The target was a bacterial DUF4177 domain-containing protein: MERFQYSITRHPAESFQEVAYYCTEDGTCALEDVPVDQVTVLEEILNERGRAGWELIQVVFGKNGLLAFWKRPISP

The starting nanobody, numbered sequentially along its chain, was: QLQLVESGGGLVQAGGSMRLSCAASGTSGLIRPGWHRQAPGKQRELVAKIFADRTYYDDSVKGRFTISRDNTKNTVYLQMNSLKVEDTAVYYCAAVSYLDGPQTYWGQGTQVTVSS

In silico complex, binder last:
């Protein structure tokens, strides 16, 4: 009989905001506002949890961010 | 638990170069790795960070410092060129983990001293 543990992670809206400078390899740099790529941030979250063995069940979107629901087998 | 260990600091003459390394354990990948520094009597300040395939640098180090990463070694580097006495500080590695919700993790720091 397969058994699972469950986990819920909270990701506030602020986790999806960043400003970056762009620099070339020759050292030339400029300040740019980089729009937050929410897909990239979400992929970072999913892949980190996935590498730790967590399977995503669902995501719940809200005004202030999201909740992610995960499961992982209890024993290997 | 994400653990970060800095290395490569020391004493260097002004105008010189130095490369800092930050090795990570407890994760299979570094998220938004960066370097901060804290000079005596001052607040810790961001020096450089990587977000996805893009980089950020504080104005005081632009053109002199370069952040890079090696994902196969789970390591981030700070190449510091044309060092100045005002670059003297403890340099801290930082990175993010989402395993227990978003958290920033810090290394113990490595001293960089630039002599005139």
């Amino acid at each position: 009989m397969e058994r699972f543990q469950y986990s819920i992670t909270r990701h506030p809206a602020e986790s999806f905001q960043e400003v970056a400078y762009y620099c070339t390899e020759d050292g030339t740099c400029a300040l740019e506002d980089v729009p937050v790529d929410q897909v990239t941030v979400l992929e970072e979250i999913l892949n980190e949890r996935g590498r730790a063995g967590w399977e995503l069940i669902q995501v719940v979107f809200g005004k202030n961010g999201l909740l992610a629901f995960w499961k992982r087998p209890i024993s290997p | 638990q994400l653990q970060l260990v800095e290395s490569g600091g020391g004493l260097v003459q002004a105008g010189g170069s130095m490369r800092l390394s930050c090795a990570a354990s407890g994760t299979s990948g570094l998220i938004r790795p960066g370097w901060h520094r804290q000079a005596p009597g001052k607040q810790r300040e961001l020096v450089a960070k990587i977000f996805a395939d893009r980089t950020y640098y504080d104005d005081s180090v632009k053109g002199r410092f370069t952040i890079s990463r090696d994902n196969t070694k789970n390591t981030v580097y700070l190449q510091m060129n044309s060092l100045k006495v005002e670059d003297t500080a403890v340099y801290y590695c930082a990175a993010v983990s989402y395993l227990d919700g978003p958290q920033t993790y810090w290394g113990q720091g490595t001293q960089v001293t630039v002599s005139s």

All structures and binding outcomes below were predicted by computation, and none was measured.

The first mutant, L99K, put a positive charge in the binder's CDR3. Leu99 had no assignable contacts, since the starting design could not be placed reliably on the target. Put simply, L99K was predicted to make the binder stick less tightly. The mutant had no reliable pose either, leaving the loss unexplained.

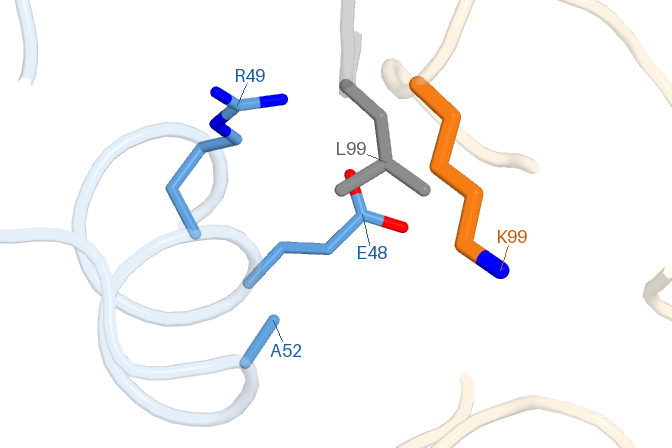
L99K is shown near target Glu48, Arg49 and Ala52, with the old side chain gray, the new one orange and target residues blue. Each close-up shows one of several predicted models, with close polar atoms joined by dashes; the text follows the consensus of the predictions, so the two can differ.

G101I replaced a flexible CDR3 glycine, its contacts likewise unknown, with a branched side chain. The outcome was a gain in predicted binding, and this mutant became the running best. Ile101 made no consistent target contact, so it may have acted through the shape of the loop.

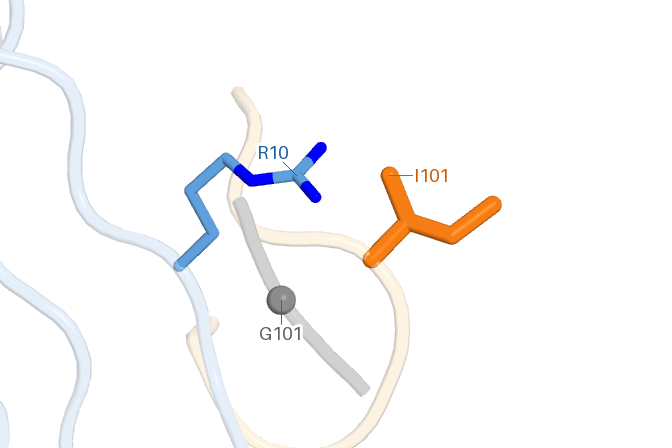
G101I is shown with target Arg10.

A52Q lengthened a CDR2 alanine that grazed target Thr40. Against the target, this form was predicted to perform on a par with the running best, and it was not kept. Gln52 rested more fully against Thr40, but that contact apparently added little.

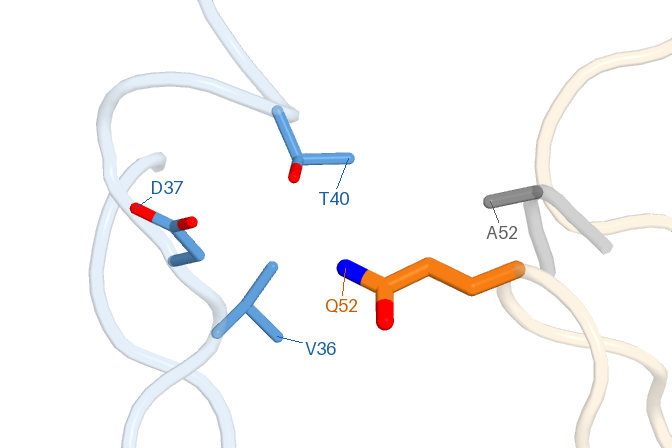
A52Q is shown with target Val36, Asp37 and Thr40.

I31W+R54W+Y56F altered two loops. In CDR1, Ile31 lay against target Glu44 and Glu48; in CDR2, Arg54 had no regular partner and Tyr56 brushed target Tyr22. For this mutant, modelled association was strongly disfavored relative to the running best. No dependable pose emerged, and no single mutation could be blamed.

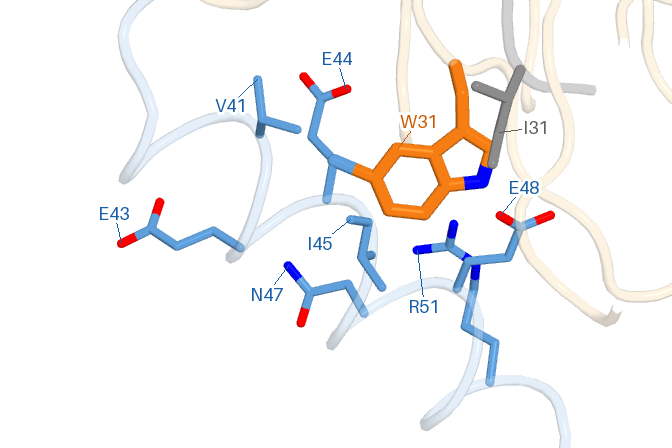
I31W is shown with target residues including Glu44, Ile45 and Glu48.

I31V+Y57V+Y98L shortened Ile31 and replaced two binder tyrosines. Tyr57 in CDR2 had no lasting contact, whereas Tyr98 in CDR3 packed against target His11, Glu44 and Ile45 and made backbone hydrogen bonds to target Glu48 and Arg49. Predicted affinity decreased sharply, and the pose became uncertain. Loss of the Tyr98 ring was a plausible cause, though this mutant did not isolate it.

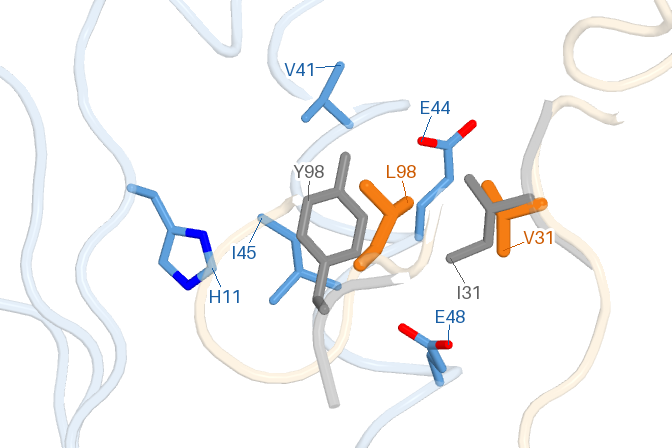
Y98L and I31V are laid onto the earlier pose, beside target His11, Glu44, Ile45 and Glu48.

I31D+A52Q+R54W placed an acid where Ile31 met target Glu44 and Glu48, extended Ala52 beside target Thr40, and swapped the unengaged Arg54 for tryptophan. The combination was predicted to make the binder stick more tightly, and all three mutations were carried forward.

The pose shifted. Trp54 lay against target Glu18, Ala20 and Val34, Gln52 packed against target Asp37 and hydrogen-bonded to its backbone, and Asp31 sat near the like-charged target Glu44. Binder Arg32 traded its salt bridge with Glu44 for a hydrogen bond to the target Ser15 backbone. In CDR1, Thr27 and Ser28 lost their respective hydrogen bonds to target Glu48 and Arg51, while Thr27 settled against Arg51 and the Gly29 backbone bonded to Glu48. Covering a partly nonpolar patch with tryptophan may have helped, but the credit could not be divided.

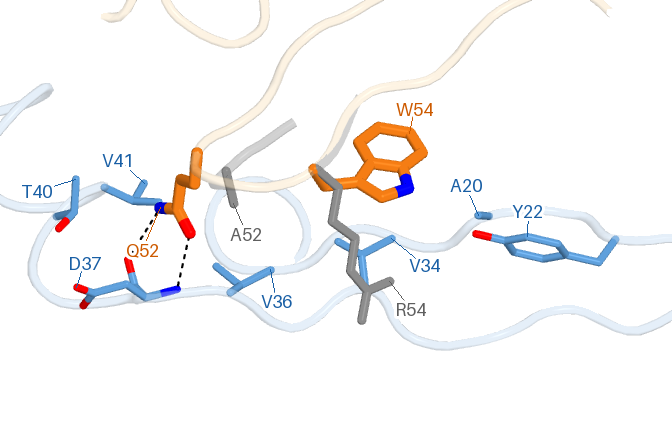
R54W and A52Q are shown near target Ala20, Val34 and Asp37, with the old binder laid onto the new pose.

D31L removed the CDR1 charge next to target Glu44. The outcome was a loss of predicted binding. Leu31 packed against Glu44 and binder Tyr98 reached target Ser15, but the bond from the binder's Gly29 backbone to target Glu48 disappeared. That bond may have mattered more than relief from charge repulsion.

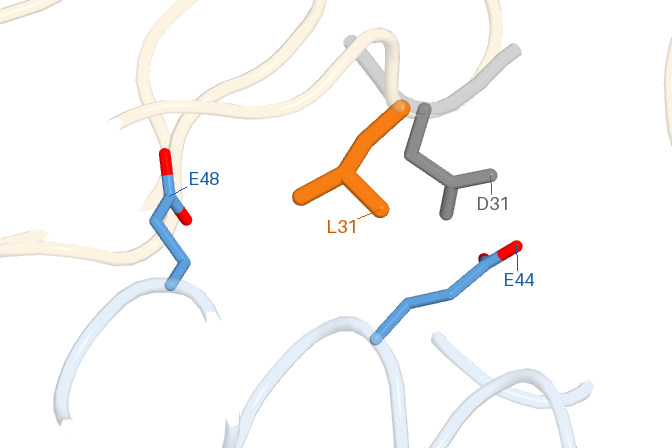
D31L is shown with target Glu44 and Glu48.

L99G stripped the side chain from a CDR3 leucine that leaned on target Glu48 and bonded through its backbone to target Arg49. This form was predicted to perform far worse than the running best, and it could not be placed reliably. Glycine probably both removed packing and loosened the loop.

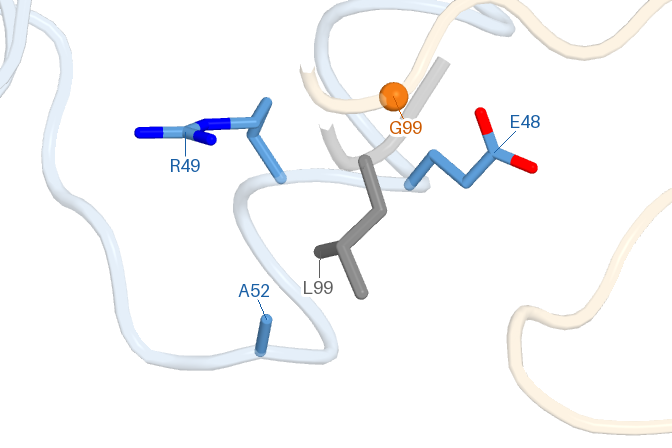
L99G is shown with target Glu48, Arg49 and Ala52.

L99K was tried again, now with Leu99 seated against target Glu48 and Arg49. The prediction was that it bound much worse, with no settled pose. Although lysine could in principle pair with Glu48, it would also bring a positive charge near Arg49. Together with the glycine result, this suggested a preference for nonpolar bulk.

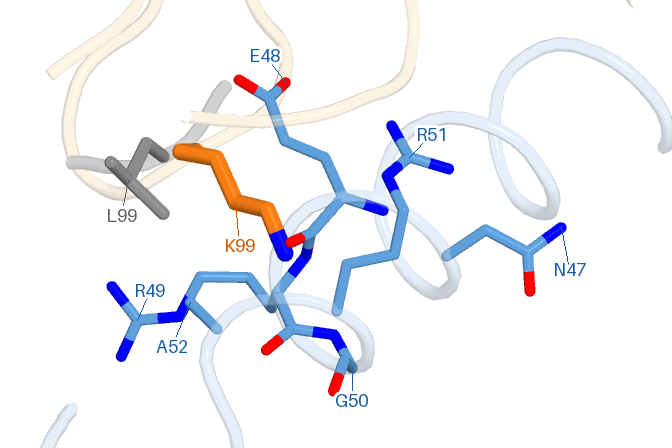
L99K is laid onto the earlier pose, beside target Glu48, Arg49 and Arg51.

R32Y+S97R+D100N changed three polar residues. Arg32 in CDR1 formed a salt bridge with target Glu18 and bonded to the backbone of target Ser15 and Gln17. In CDR3, Ser97 hydrogen-bonded to target Glu48, and Asp100 skimmed target Thr9 and Arg49. For this mutant, computed association was heavily disfavored relative to the running best. No clear pose remained, perhaps because that polar network was broken, though the individual effects were unresolved.

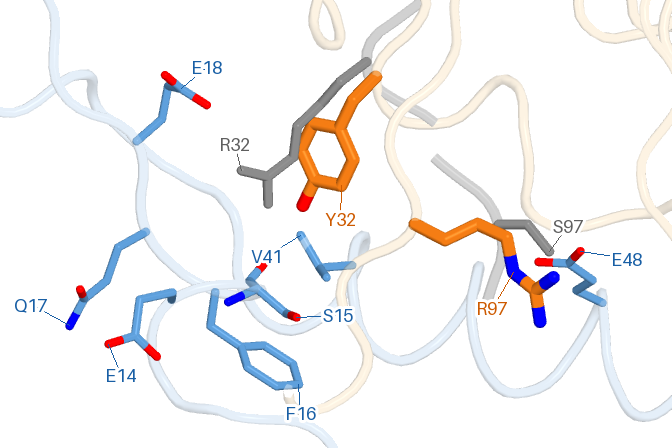
R32Y and S97R are laid onto the earlier pose, beside target Ser15, Gln17, Glu18 and Glu48.

Y98R replaced the CDR3 tyrosine whose ring lay against target His11 and Ile45 and whose backbone bonded to target Glu48. Predicted affinity fell steeply, and the binder's placement became uncertain. A flexible, charged chain was probably a poor substitute for the flat ring, consistent with the earlier mutant containing Leu98.

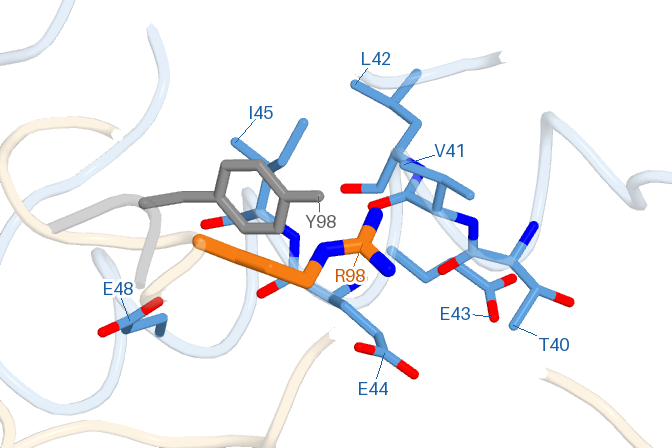
Y98R is laid onto the earlier pose, beside target Val41, Glu44, Ile45 and Glu48.

I101G restored the original CDR3 glycine in place of an isoleucine with no stable target contact. Put simply, it was predicted to make the binder stick far more tightly, and this became the running best. Gly101 only brushed target Thr9, Arg10 and His11, too little to explain the gain. Since the opposite mutation had helped earlier, the preference here seemed to depend on the CDR1 and CDR2 mutations acquired in between.

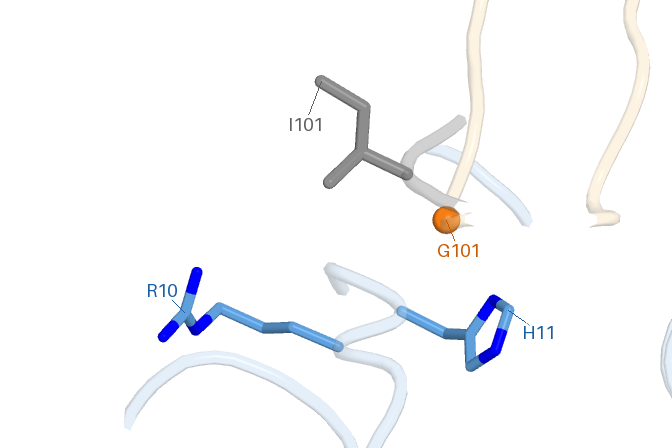
I101G is shown with target Arg10 and His11.

G29R added a long, positive side chain to the CDR1 glycine whose backbone bonded to target Glu48. The outcome was a loss of modelled binding. Arg29 made only glancing contact with target Glu48 and Arg51, and the backbone bond was gone. Binder Ser28 now packed against and bonded to Glu48, apparently without making up the difference.

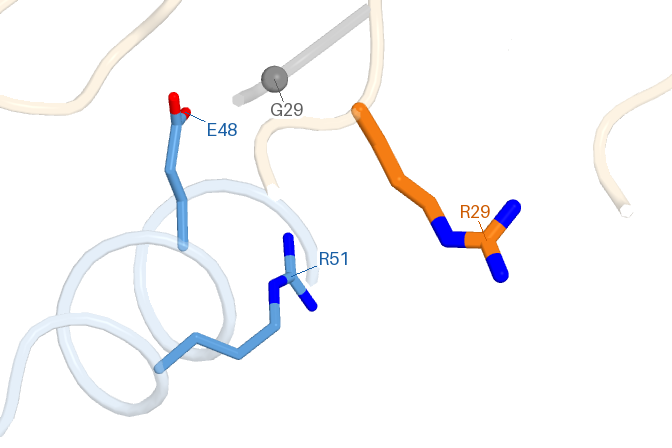
G29R is shown with target Glu48 and Arg51.

W54N put a small amide in place of the CDR2 ring covering target Glu18, Ala20 and Val34. Against the target, this form was predicted to perform far worse than the running best. Asn54 held no persistent contact. Binder Tyr56 reached target Val34 and binder Pro102 met target His11, but these seemed poor compensation for tryptophan's broad surface.

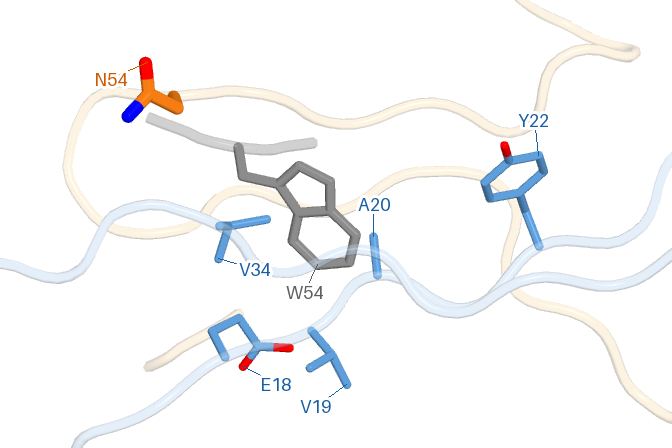
W54N is shown with target Glu18, Ala20, Tyr22 and Val34.

G29Q+K49R+Q52K changed the CDR1 glycine bonded to target Glu48 along with two CDR2 residues. Lys49 formed a salt bridge with target Glu18, while Gln52 lay against target Val36 and Asp37 and bonded to the latter's backbone. This mutant came out as a much weaker predicted binder, without a trustworthy pose. Several polar contacts were at stake together, so the cause remained open.

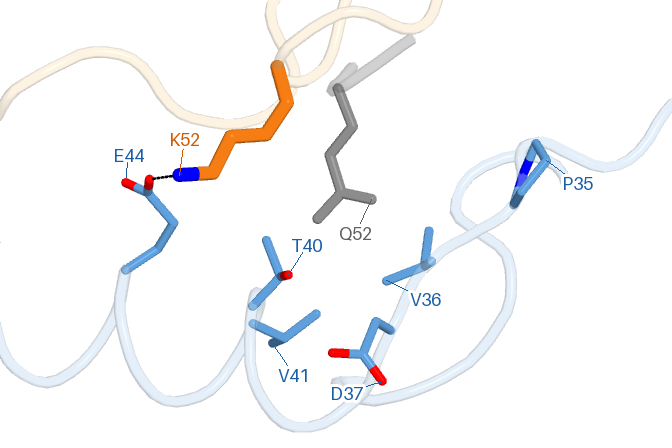
Q52K is shown with target Val36, Asp37 and Thr40.

D31P introduced proline at the CDR1 aspartate beside target Glu44. For the binder carrying it, predicted association was strongly disfavored relative to the running best, and no pose could be assigned. Proline restricts the backbone and lacks an amide hydrogen, so it may have distorted the loop.

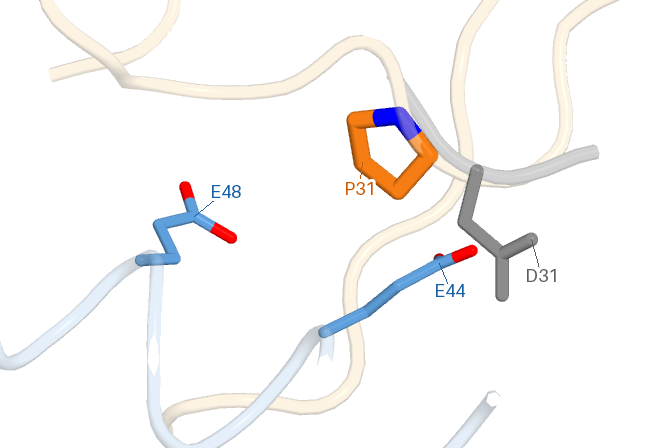
D31P is laid onto the earlier pose, beside target Glu44 and Glu48.

Q52H substituted a ring for the CDR2 glutamine that contacted target Val36 and Asp37. Computed affinity decreased greatly. His52 rested on target Thr40 instead, and binder Pro102 gained contact with target His11. Histidine probably lacked the reach and geometry to reproduce glutamine's hydrogen bond to the Asp37 backbone.

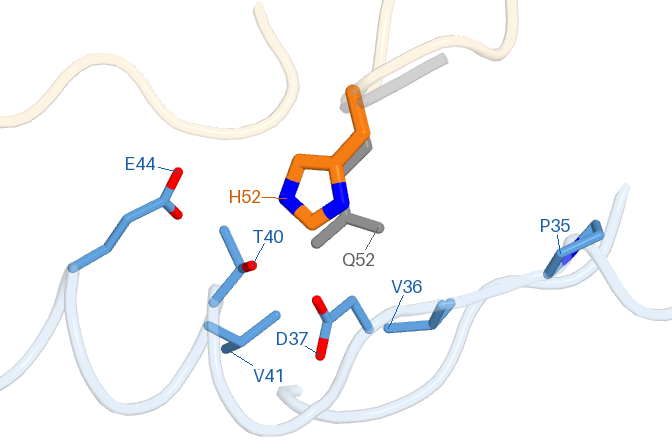
Q52H is shown with target Val36, Asp37 and Thr40.

W54R returned the starting arginine to CDR2, where Trp54 covered target Glu18, Ala20 and Val34. It was predicted to make the binder stick far less tightly. Arg54 merely grazed target Val34 and Pro35, and binder Phe51 lost its packing against target Val41, although binder Pro102 met target His11. As with asparagine, a polar side chain seemed unable to replace the aromatic face, even with an opposite charge nearby.

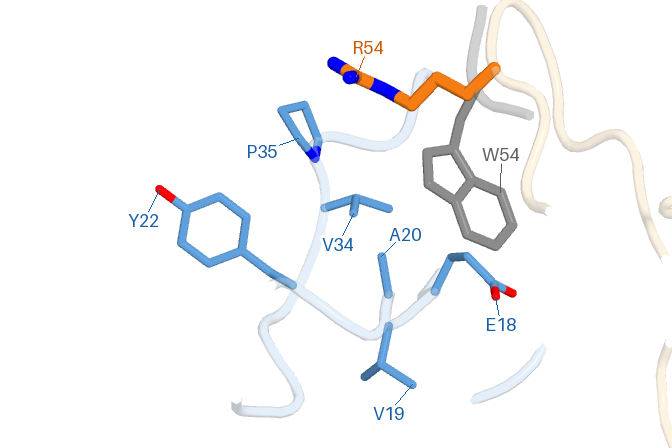
W54R is shown with target Glu18, Ala20, Val34 and Pro35.

G29N placed a short amide at the CDR1 glycine bonded to target Glu48. The outcome was a loss of predicted binding. Asn29 hydrogen-bonded to target Arg51, binder Ser28 bonded to Glu48, and binder Pro102 touched target His11. However, the glycine's backbone bond was lost, as was the packing of binder Thr27 against Arg51. As with G29R, adding a side chain may have disturbed a loop shape that suited glycine.

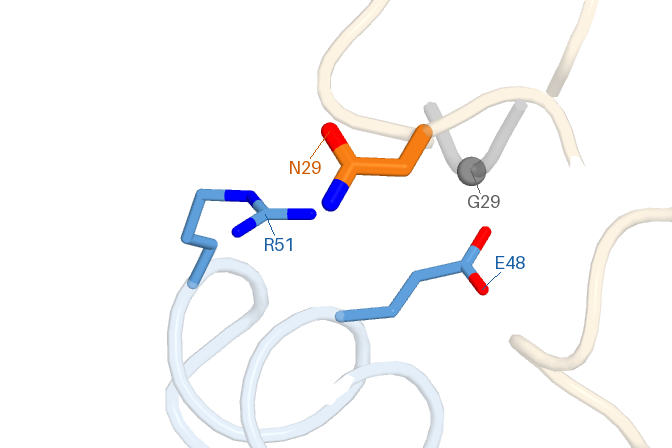
G29N is shown with target Glu48 and Arg51.

The best design overall carried I31D+A52Q+R54W, with position 101 back to glycine. It had a confidently modelled interface and was predicted to bind far better than the start. Its sequence was: QLQLVESGGGLVQAGGSMRLSCAASGTSGLDRPGWHRQAPGKQRELVAKIFQDWTYYDDSVKGRFTISRDNTKNTVYLQMNSLKVEDTAVYYCAAVSYLDGPQTYWGQGTQVTVSS

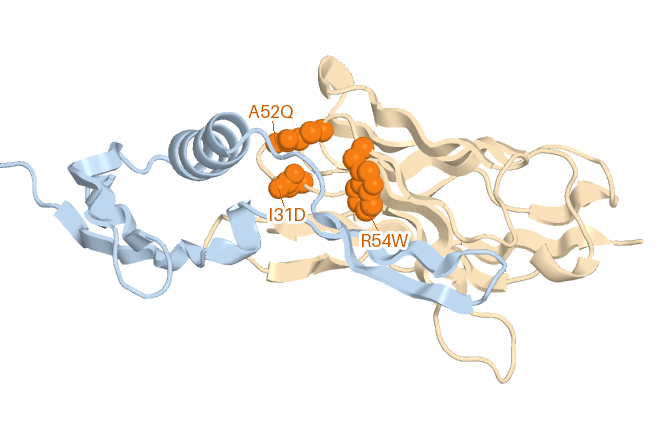
The final complex is shown with the target pale blue, the binder pale orange and the side chains changed by I31D+A52Q+R54W as orange spheres.

In the binder's CDR2, the predictions favored a broad aromatic ring at position 54, over target Glu18, Ala20 and Val34, and a glutamine at 52 able to reach the target Asp37 backbone. In CDR3, they favored aromatic Tyr98 against target His11 and Ile45 and nonpolar Leu99 against target Glu48, with their backbones bonded to target Glu48 and Arg49, respectively. Glycine was preferred at binder position 29 and, once the three retained mutations were present, at 101. Aspartate outperformed leucine and proline at binder position 31 despite its acidic neighbor.

Salt bridges from binder Arg32 and Lys49 to target Glu18 and from binder Asp100 to target Arg49 also supported the modelled interface, as did the bond from binder Ser97 to target Glu48, though none was tested alone. The predictions argued against small or positively charged replacements at binder positions 54, 98 and 99, and against giving up the backbone hydrogen bonds involving binder Gly29 and Gln52 in exchange for new side-chain contacts.